Interviewer: A histidine stands out on the target, a DUF664 domain-containing protein from Glutamicibacter, between a largely hydrophobic helical face and a short strand. A 91-residue minibinder lays its sheet across that site.

The target sequence: MHTEIPDLLDALGDSRSLLREAYVDLDEQGFTHRPHPGGPSLQDPLRLAIELELGWCALITHGERAQDTQPSVATASSLTAALQQYALVAAATDALISSLTVFDRRLSVPPTPWTPPGSTWSLRRVIAHLITQTAFQAGQAQTLRAGLAAAASGS

The starting binder: SSIEVLERLILKLSEDMRLIALKVKQEGEEPIYALLSFKKEGDKQIIDVYSSGGSLTKEEIIEIIAKKKGLSEEEVEELKKTAESEFKKVN

Folding the sequences together gives this model.
């Protein structure tokens, strides 16, 4: 086992903890509340983090460019169920990554604004991507959570 | 809350289907089994996340998968044999 992979999975765990912090002591009303009609609720960052990890699990386990496929997953709509789903998905991601014996394997990845078509990534780069994207969702969630607190006290 | 993985099964069932089964424990609770399936159908990736309460056995999880995915009798028997040898404790 490469020593760097456990450290990277620990960092991914840290980013997941940052995301989870936004949901501590939140109730179902806070989870579904949309301060602006048509705008985001706290459901959105958690759903996107779940979809992120599931999509990459699909790509890793199939060993193909899953970017040509549309993921179809039913994400939980209640806070309690969504947090449970996230915990299970996180455990599955870590178990899948930890089971890999060839860490130099390159994965074909979907294009992003900063990643041209046909790019390949190392497993290390995939985990780094999960870390950055989870941390981004954590930032979005914590901003939304702070907005709920401010609105409640401003009333 | 932290979740501890006690056992895992990671299995290529076919070229188009992969499984991750986990036995997990949250602090203060009985262990549960969770199952994730990833099925590639053309340009779609069908992802199912199942959890079960109580004491489901590895074989019961496999039977659920077999029924849901329409596996042949031969495929079910091979999956049962492979799963018994492939389910790993995680420490």

Designer: Every structure and binding effect here is inferred by computation, and none is observed.

Interviewer: The first variant has Ile3→Ala, Leu22→Ile and Val24→Leu. Binder Ile3 touches target Ala87 and Leu88, Leu22 touches Ala91 and Ala92, and Val24 grazes Leu88. How is recognition affected?

Designer: Predicted recognition is essentially the same, so the starting design stays. Ile22 keeps both contacts and Leu24 reaches target Leu88 and Ala91, perhaps offsetting what Ala3 gives up.

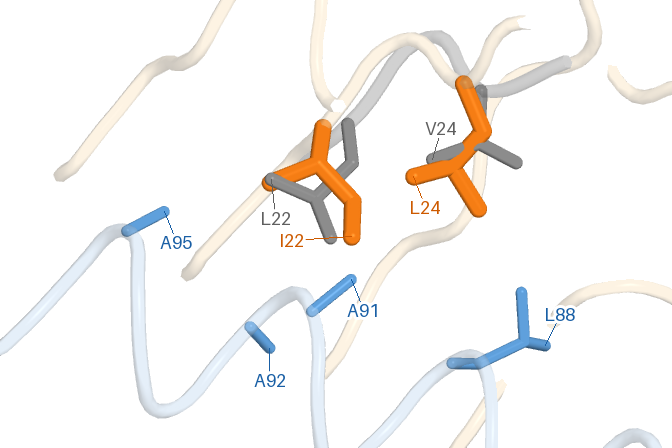
Leu22→Ile and Val24→Leu near target Leu88, Ala91 and Ala92, with old side chains gray, new ones orange and target residues blue. Here and below, any dashes link polar atoms that lie close in one sampled model; the text follows the consensus of the predictions, so the two can differ.

Interviewer: Next come Ile3→Leu, Leu36→Ile, Gln45→Glu and Lys80→Arg. In the sheet, Leu36 meets target Ala92, while Gln45 touches Ala58 and hydrogen-bonds to His62. Lys80 has no steady contact. Is this the better binder?

Designer: Yes, predicted better, and all four carry forward. Ile36 shifts to target Leu54 and Val89. Glu45 keeps the His62 bond, and its backbone pairs with Ser72 instead of Gln70. A carboxylate may suit that histidine, though no replacement is isolated.

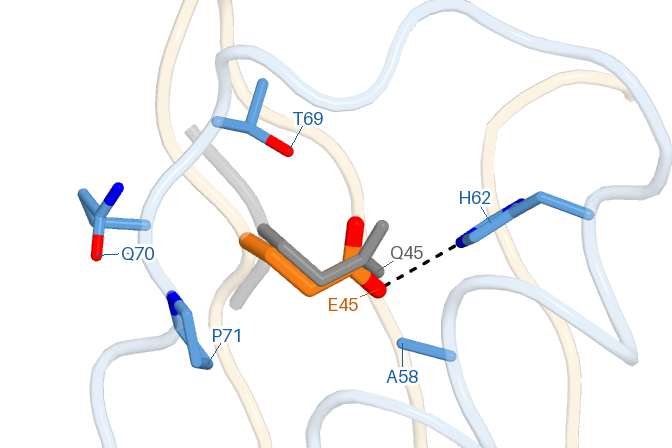
Gln45→Glu beside target Ala58, His62 and Gln70.

Interviewer: What's the verdict on Leu19→Ala, Leu22→Val and Ser55→Glu? Only Leu22 has steady contacts, with target Ala91 and Ala92.

Designer: Favourable: predicted binding improves, making this the best design so far. Val22 merely brushes the helix, but binder Ile36 reaches target Ala92 and binder Lys40 bonds to Arg65's backbone. The smaller side chain may let the sheet settle differently.

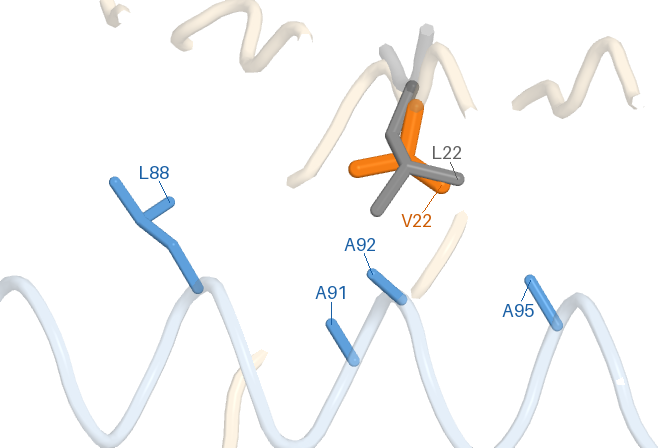
Leu22→Val facing target Ala91, Ala92 and Ala95.

Interviewer: Take Arg8→Tyr, Glu45→Gln and Ser51→Ala. Arg8 bonds to target Ala95's backbone and touches Ser98 and Ser99, Glu45 bonds to His62, and Ser51 skims Leu88. Is binding preserved, improved or reduced?

Designer: Reduced, in the prediction. Tyr8 lacks the backbone bond. Gln45 still bonds to target His62 but is uncharged, and either difference could matter.

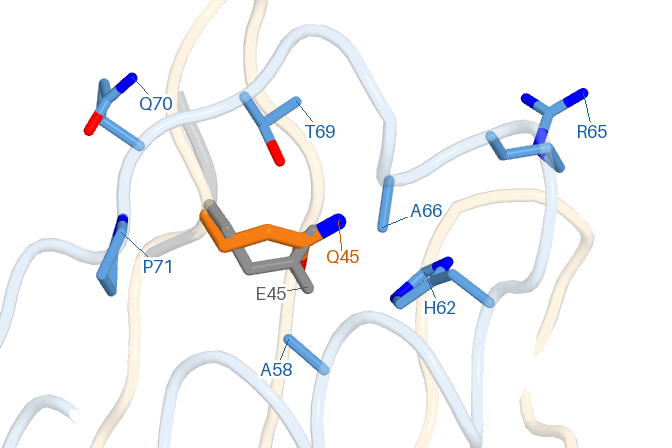
Glu45→Gln near target Ala58, His62 and Thr69.

Interviewer: Do Ser2→Asp, Tyr50→Glu and Ser85→Ile make the binder stickier? None of those positions steadily touches the target.

Designer: Yes, predicted stickier, so this becomes the best design so far. The new residues make no steady contact either. Elsewhere, binder Phe38 gains target Thr61 and binder Phe87 gains Ser99, while other contacts fade. The contacts don't explain the improvement.

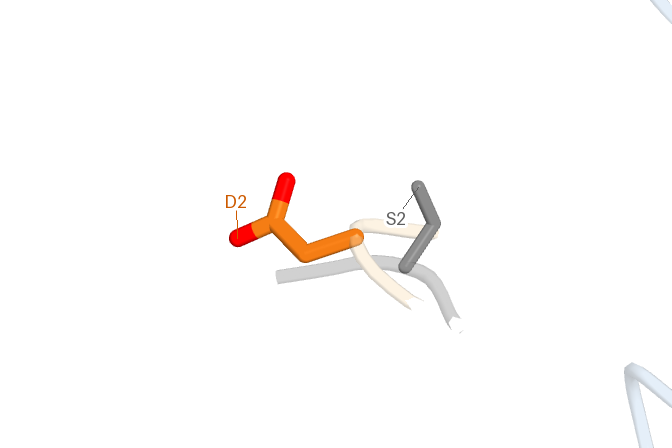
Ser2→Asp, with no target residue close enough to draw.

Interviewer: Consider Arg8→Lys, Glu15→Lys and Ile36→Val. Arg8 rests on target Ala95, loop residue Glu15 forms a salt bridge with Arg65, and Ile36 touches Leu54, Val89 and Ala92. Stronger or weaker?

Designer: Neither; it's predicted comparable and isn't kept. Lys15 loses target Arg65, as does binder Asp16, and Val36 keeps only Ala92. A new bond from Lys8 to target Ser98 may compensate.

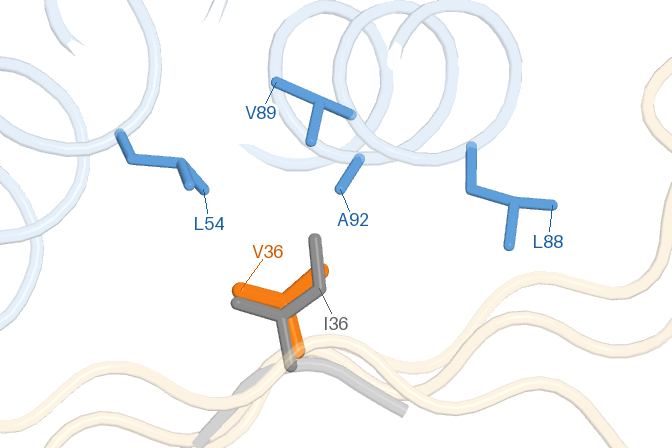
Ile36→Val near target Leu54, Val89 and Ala92.

Interviewer: How does recognition respond to Ser1→Thr, Ile10→Asn, Ala34→Ile and Glu45→His? Ser1 grazes target Ser17, Ile10 touches Leu96, Ala34 touches Leu88, and Glu45 bonds to His62.

Designer: Predicted recognition suffers greatly, and no reliable binding arrangement emerges. Polar asparagine against a leucine, crowding at position 34 and the missing carboxylate are all possible causes.

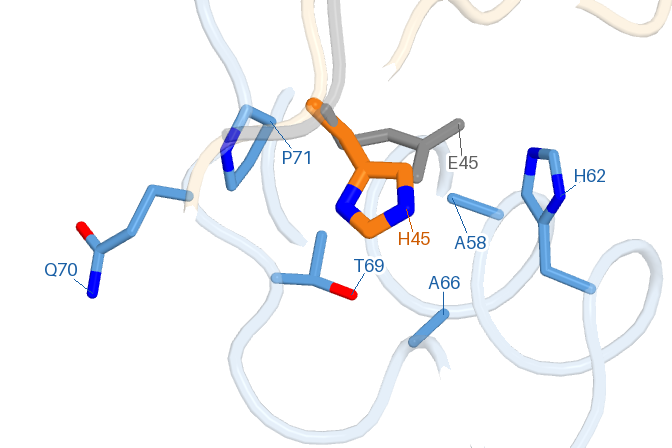
Glu45→His near target Ala58 and His62.

Interviewer: Is a variant with Ile20→Val, Glu45→Gln and Val49→Ala the better binder? Ile20 covers target Cys57, Ala92 and Leu96, Val49 meets Leu54 and Gln85, and Glu45's backbone pairs with Gln70 and Ser72.

Designer: No, predicted far worse. Val20 loses target Cys57, Ala49 loses both partners, and Gln45 loses the backbone pairing. Shortening two hydrophobic side chains probably leaves gaps against the helices.

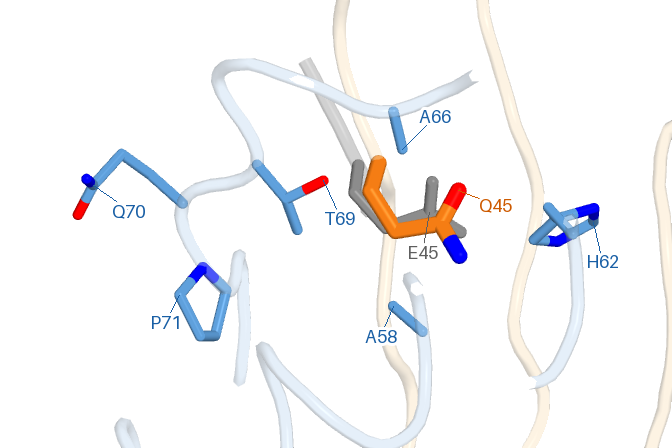
Glu45→Gln beside target Ala58, His62 and Gln70.

Interviewer: And the verdict on Ile10→Val, Arg18→Lys and Glu45→Leu? Ile10 touches target Leu96, Arg18 bonds to Thr61's backbone and lies against His62, and Glu45 bonds to His62.

Designer: Unfavourable, with much weaker predicted binding. Val10 hardly reaches target Leu96, and Lys18 and Leu45 keep some packing but no hydrogen bonds. Packing alone seems insufficient around the histidine.

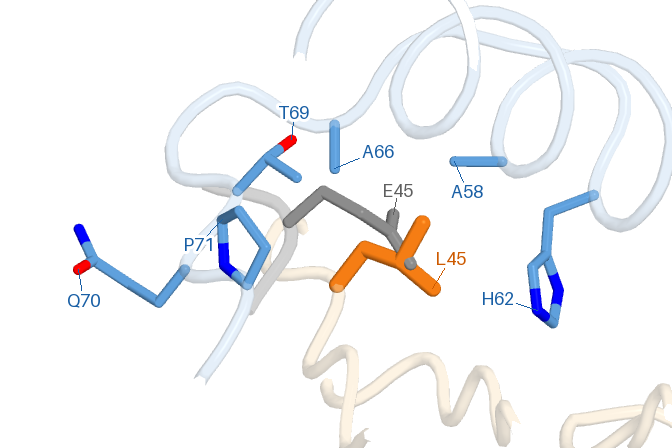
Glu45→Leu against target Ala58 and His62.

Interviewer: Does binding hold with Leu3→Asn, Arg8→Phe, Asp16→Asn and Lys44→Arg? Leu3 touches target Ala87, Arg8 touches Ala95, Asp16 pairs with Arg65, and Lys44 skims Thr69 and Gln70.

Designer: It's predicted to be reduced. Phe8 adds target Leu96 and Ser99, and Arg44 bonds to Ser72. But both asparagines lose contact, and binder Ile20 slips off Cys57 and Ala92, which may outweigh those gains.

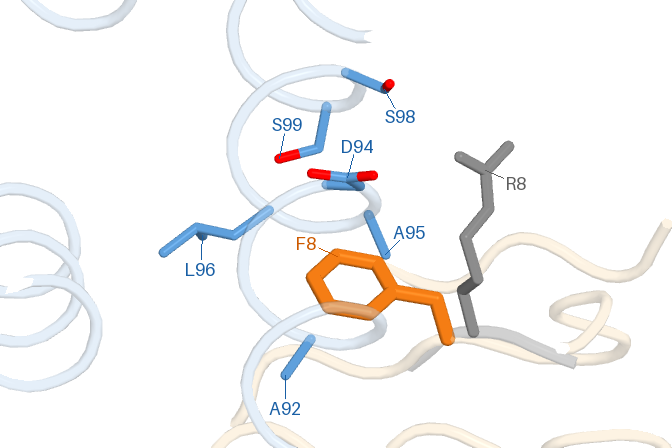
Arg8→Phe near target Ala95, Leu96 and Ser99.

Interviewer: Would Met17→Ser, Asp43→Ser, Lys44→Leu and Glu45→Phe make it stickier? Met17 grazes target His62, Asp43's backbone pairs with Gln70, Lys44 skims Thr69, and Glu45 bonds to His62.

Designer: No, far less sticky by prediction. The backbone pairing survives and Phe45 touches target Ala58, His62, Ala66 and Thr69, but its ring can't replace the hydrogen bond to His62. That loss, or removing two acids, may be responsible.

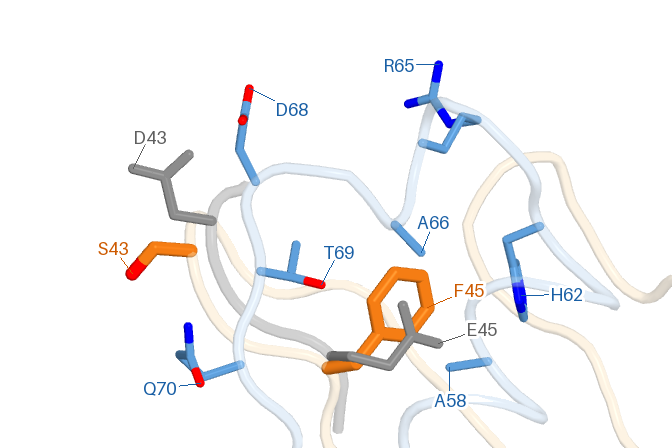
Glu45→Phe and Asp43→Ser near target His62, Thr69 and Gln70.

Interviewer: With Arg8→Ile, Ile10→Phe and Phe38→Ile, would you call it stronger or weaker? Arg8 touches target Ala95, Ile10 touches Leu96, and Phe38 spans Cys57, Ala58 and Thr61.

Designer: Much weaker, as modelled. Ile8 and Phe10 retain their partners, but Ile38 keeps only target Ala58. A broad ring probably covers those small helix residues better than a branched chain.

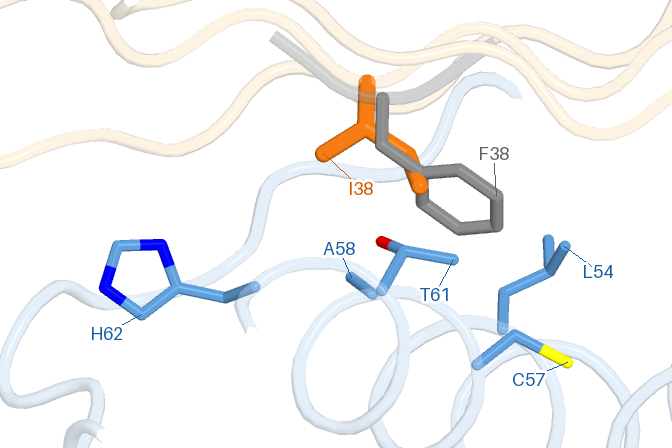
Phe38→Ile facing target Cys57, Ala58 and Thr61.

Interviewer: What happens to recognition with Arg18→Glu, Gly42→Ala, Asp43→Val and Lys44→Gln? Arg18 engages target Thr61 and His62, while the other three lie along Thr69 and Gln70.

Designer: Predicted recognition suffers severely, with no dependable placement of the binder. Glutamate can't donate arginine's bond to a backbone carbonyl, and replacing glycine and aspartate may strain the binder's turn.

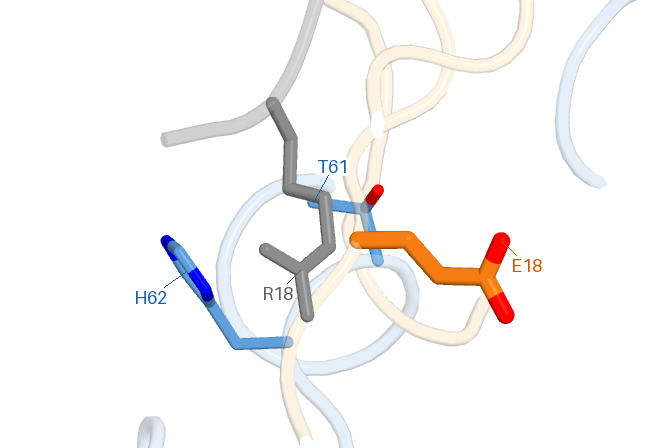
Arg18→Glu near target Thr61 and His62, with the variant laid onto the earlier design's pose.

Interviewer: Do Leu3→Ile, Ile36→Leu and Glu45→Gln give a better binder? Leu3 touches target Ala87, Ile36 touches Leu54, Val89 and Ala92, and Glu45 bonds to His62 and the target strand.

Designer: No, predicted far worse. Ile3 keeps its contact, but Leu36 loses target Val89 and Gln45 loses its hydrogen bonds. These restore three starting residues, suggesting that at least one of those earlier replacements matters.

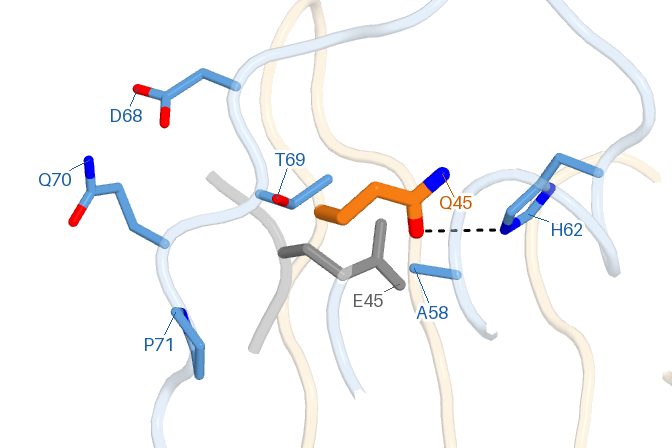
Glu45→Gln near target His62, Thr69 and Gln70.

Interviewer: What's the verdict on Lys40→Gln, Val49→Phe and Phe87→Met? Lys40 bonds to target Arg65's backbone despite their like charges, Val49 meets Leu54 and Gln85, and Phe87 touches Ser99.

Designer: Unfavourable: predicted binding weakens. Gln40 loses that bond and Met87 loses contact. Phe49 trades target Leu54 for Leu88 and Val89, so the ring may be too large for valine's spot.

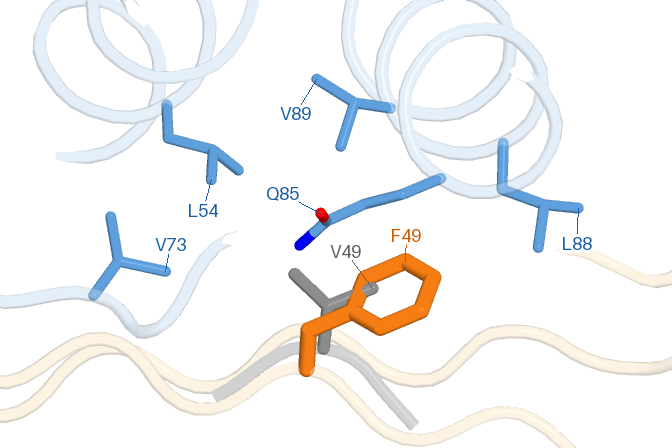
Val49→Phe near target Leu54, Gln85, Leu88 and Val89.

Interviewer: Is binding preserved, improved or reduced after Asp16→Glu, Lys40→Arg and Glu45→Ala? Asp16 and Lys40 engage target Arg65, and Glu45 bonds to His62.

Designer: Greatly reduced, the prediction says. Glu16 loses the salt bridge, Arg40 stays near target Arg65's positive charge without bonding to it, and Ala45 keeps only backbone pairing with Ser72. The polar network seems to unravel.

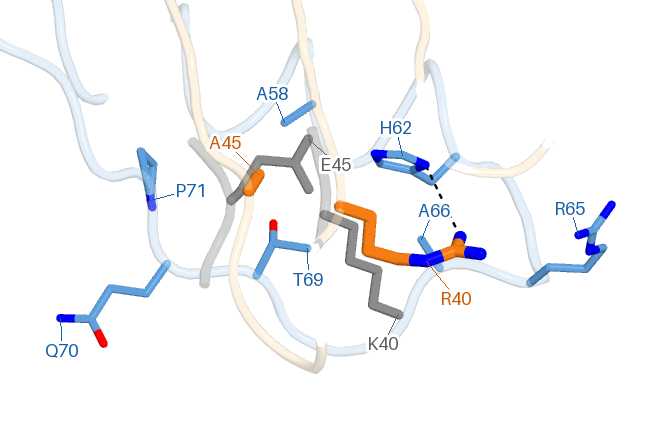
Glu45→Ala and Lys40→Arg near target His62 and Arg65.

Interviewer: Which design is best overall?

Designer: The one completed by Ser2→Asp, Tyr50→Glu and Ser85→Ile. It also carries Ile3→Leu, Leu19→Ala, Leu22→Val, Leu36→Ile, Gln45→Glu, Ser55→Glu and Lys80→Arg. Its predicted binding is far better than the start's, with a confidently modelled interface.

Its sequence: SDLEVLERLILKLSEDMRAIAVKVKQEGEEPIYALISFKKEGDKEIIDVESSGGELTKEEIIEIIAKKKGLSEEEVEELRKTAEIEFKKVN

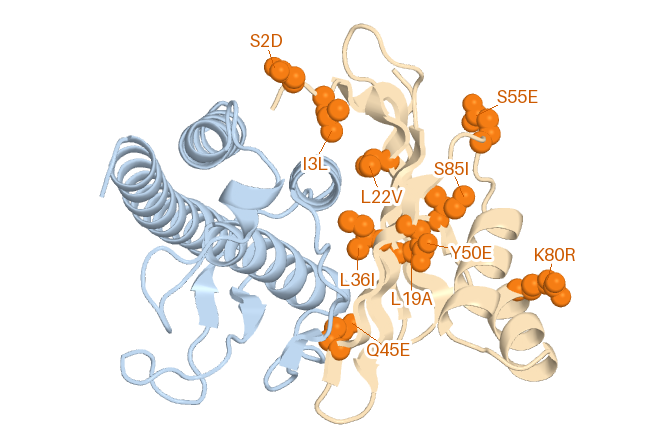
The final complex, with the target pale blue, the binder pale orange and side chains differing from the start as orange spheres.

Interviewer: So what does this target want?

Designer: The predictions favour well-fitted hydrophobic side chains against its helices: binder Ile10 on target Leu96, Ile20 across Cys57, Ala92 and Leu96, Phe38 over Cys57, Ala58 and Thr61, and Ile36, Ile47 and Val49 around Leu54.

At the polar edge, they favour binder Glu45 bonding to target His62, Arg18 bonding to Thr61's backbone, and backbone pairing with Gln70 and Ser72. Every variant replacing Glu45 or Arg18 fares worse, though always with other replacements present. Binder Glu15, Asp16 and Lys40 engage target Arg65, but one variant loses those bonds and stays comparable.

The predictions argue against removing the acid at binder position 45, shrinking several central hydrophobic residues together, or trading hydrogen bonds for bulk.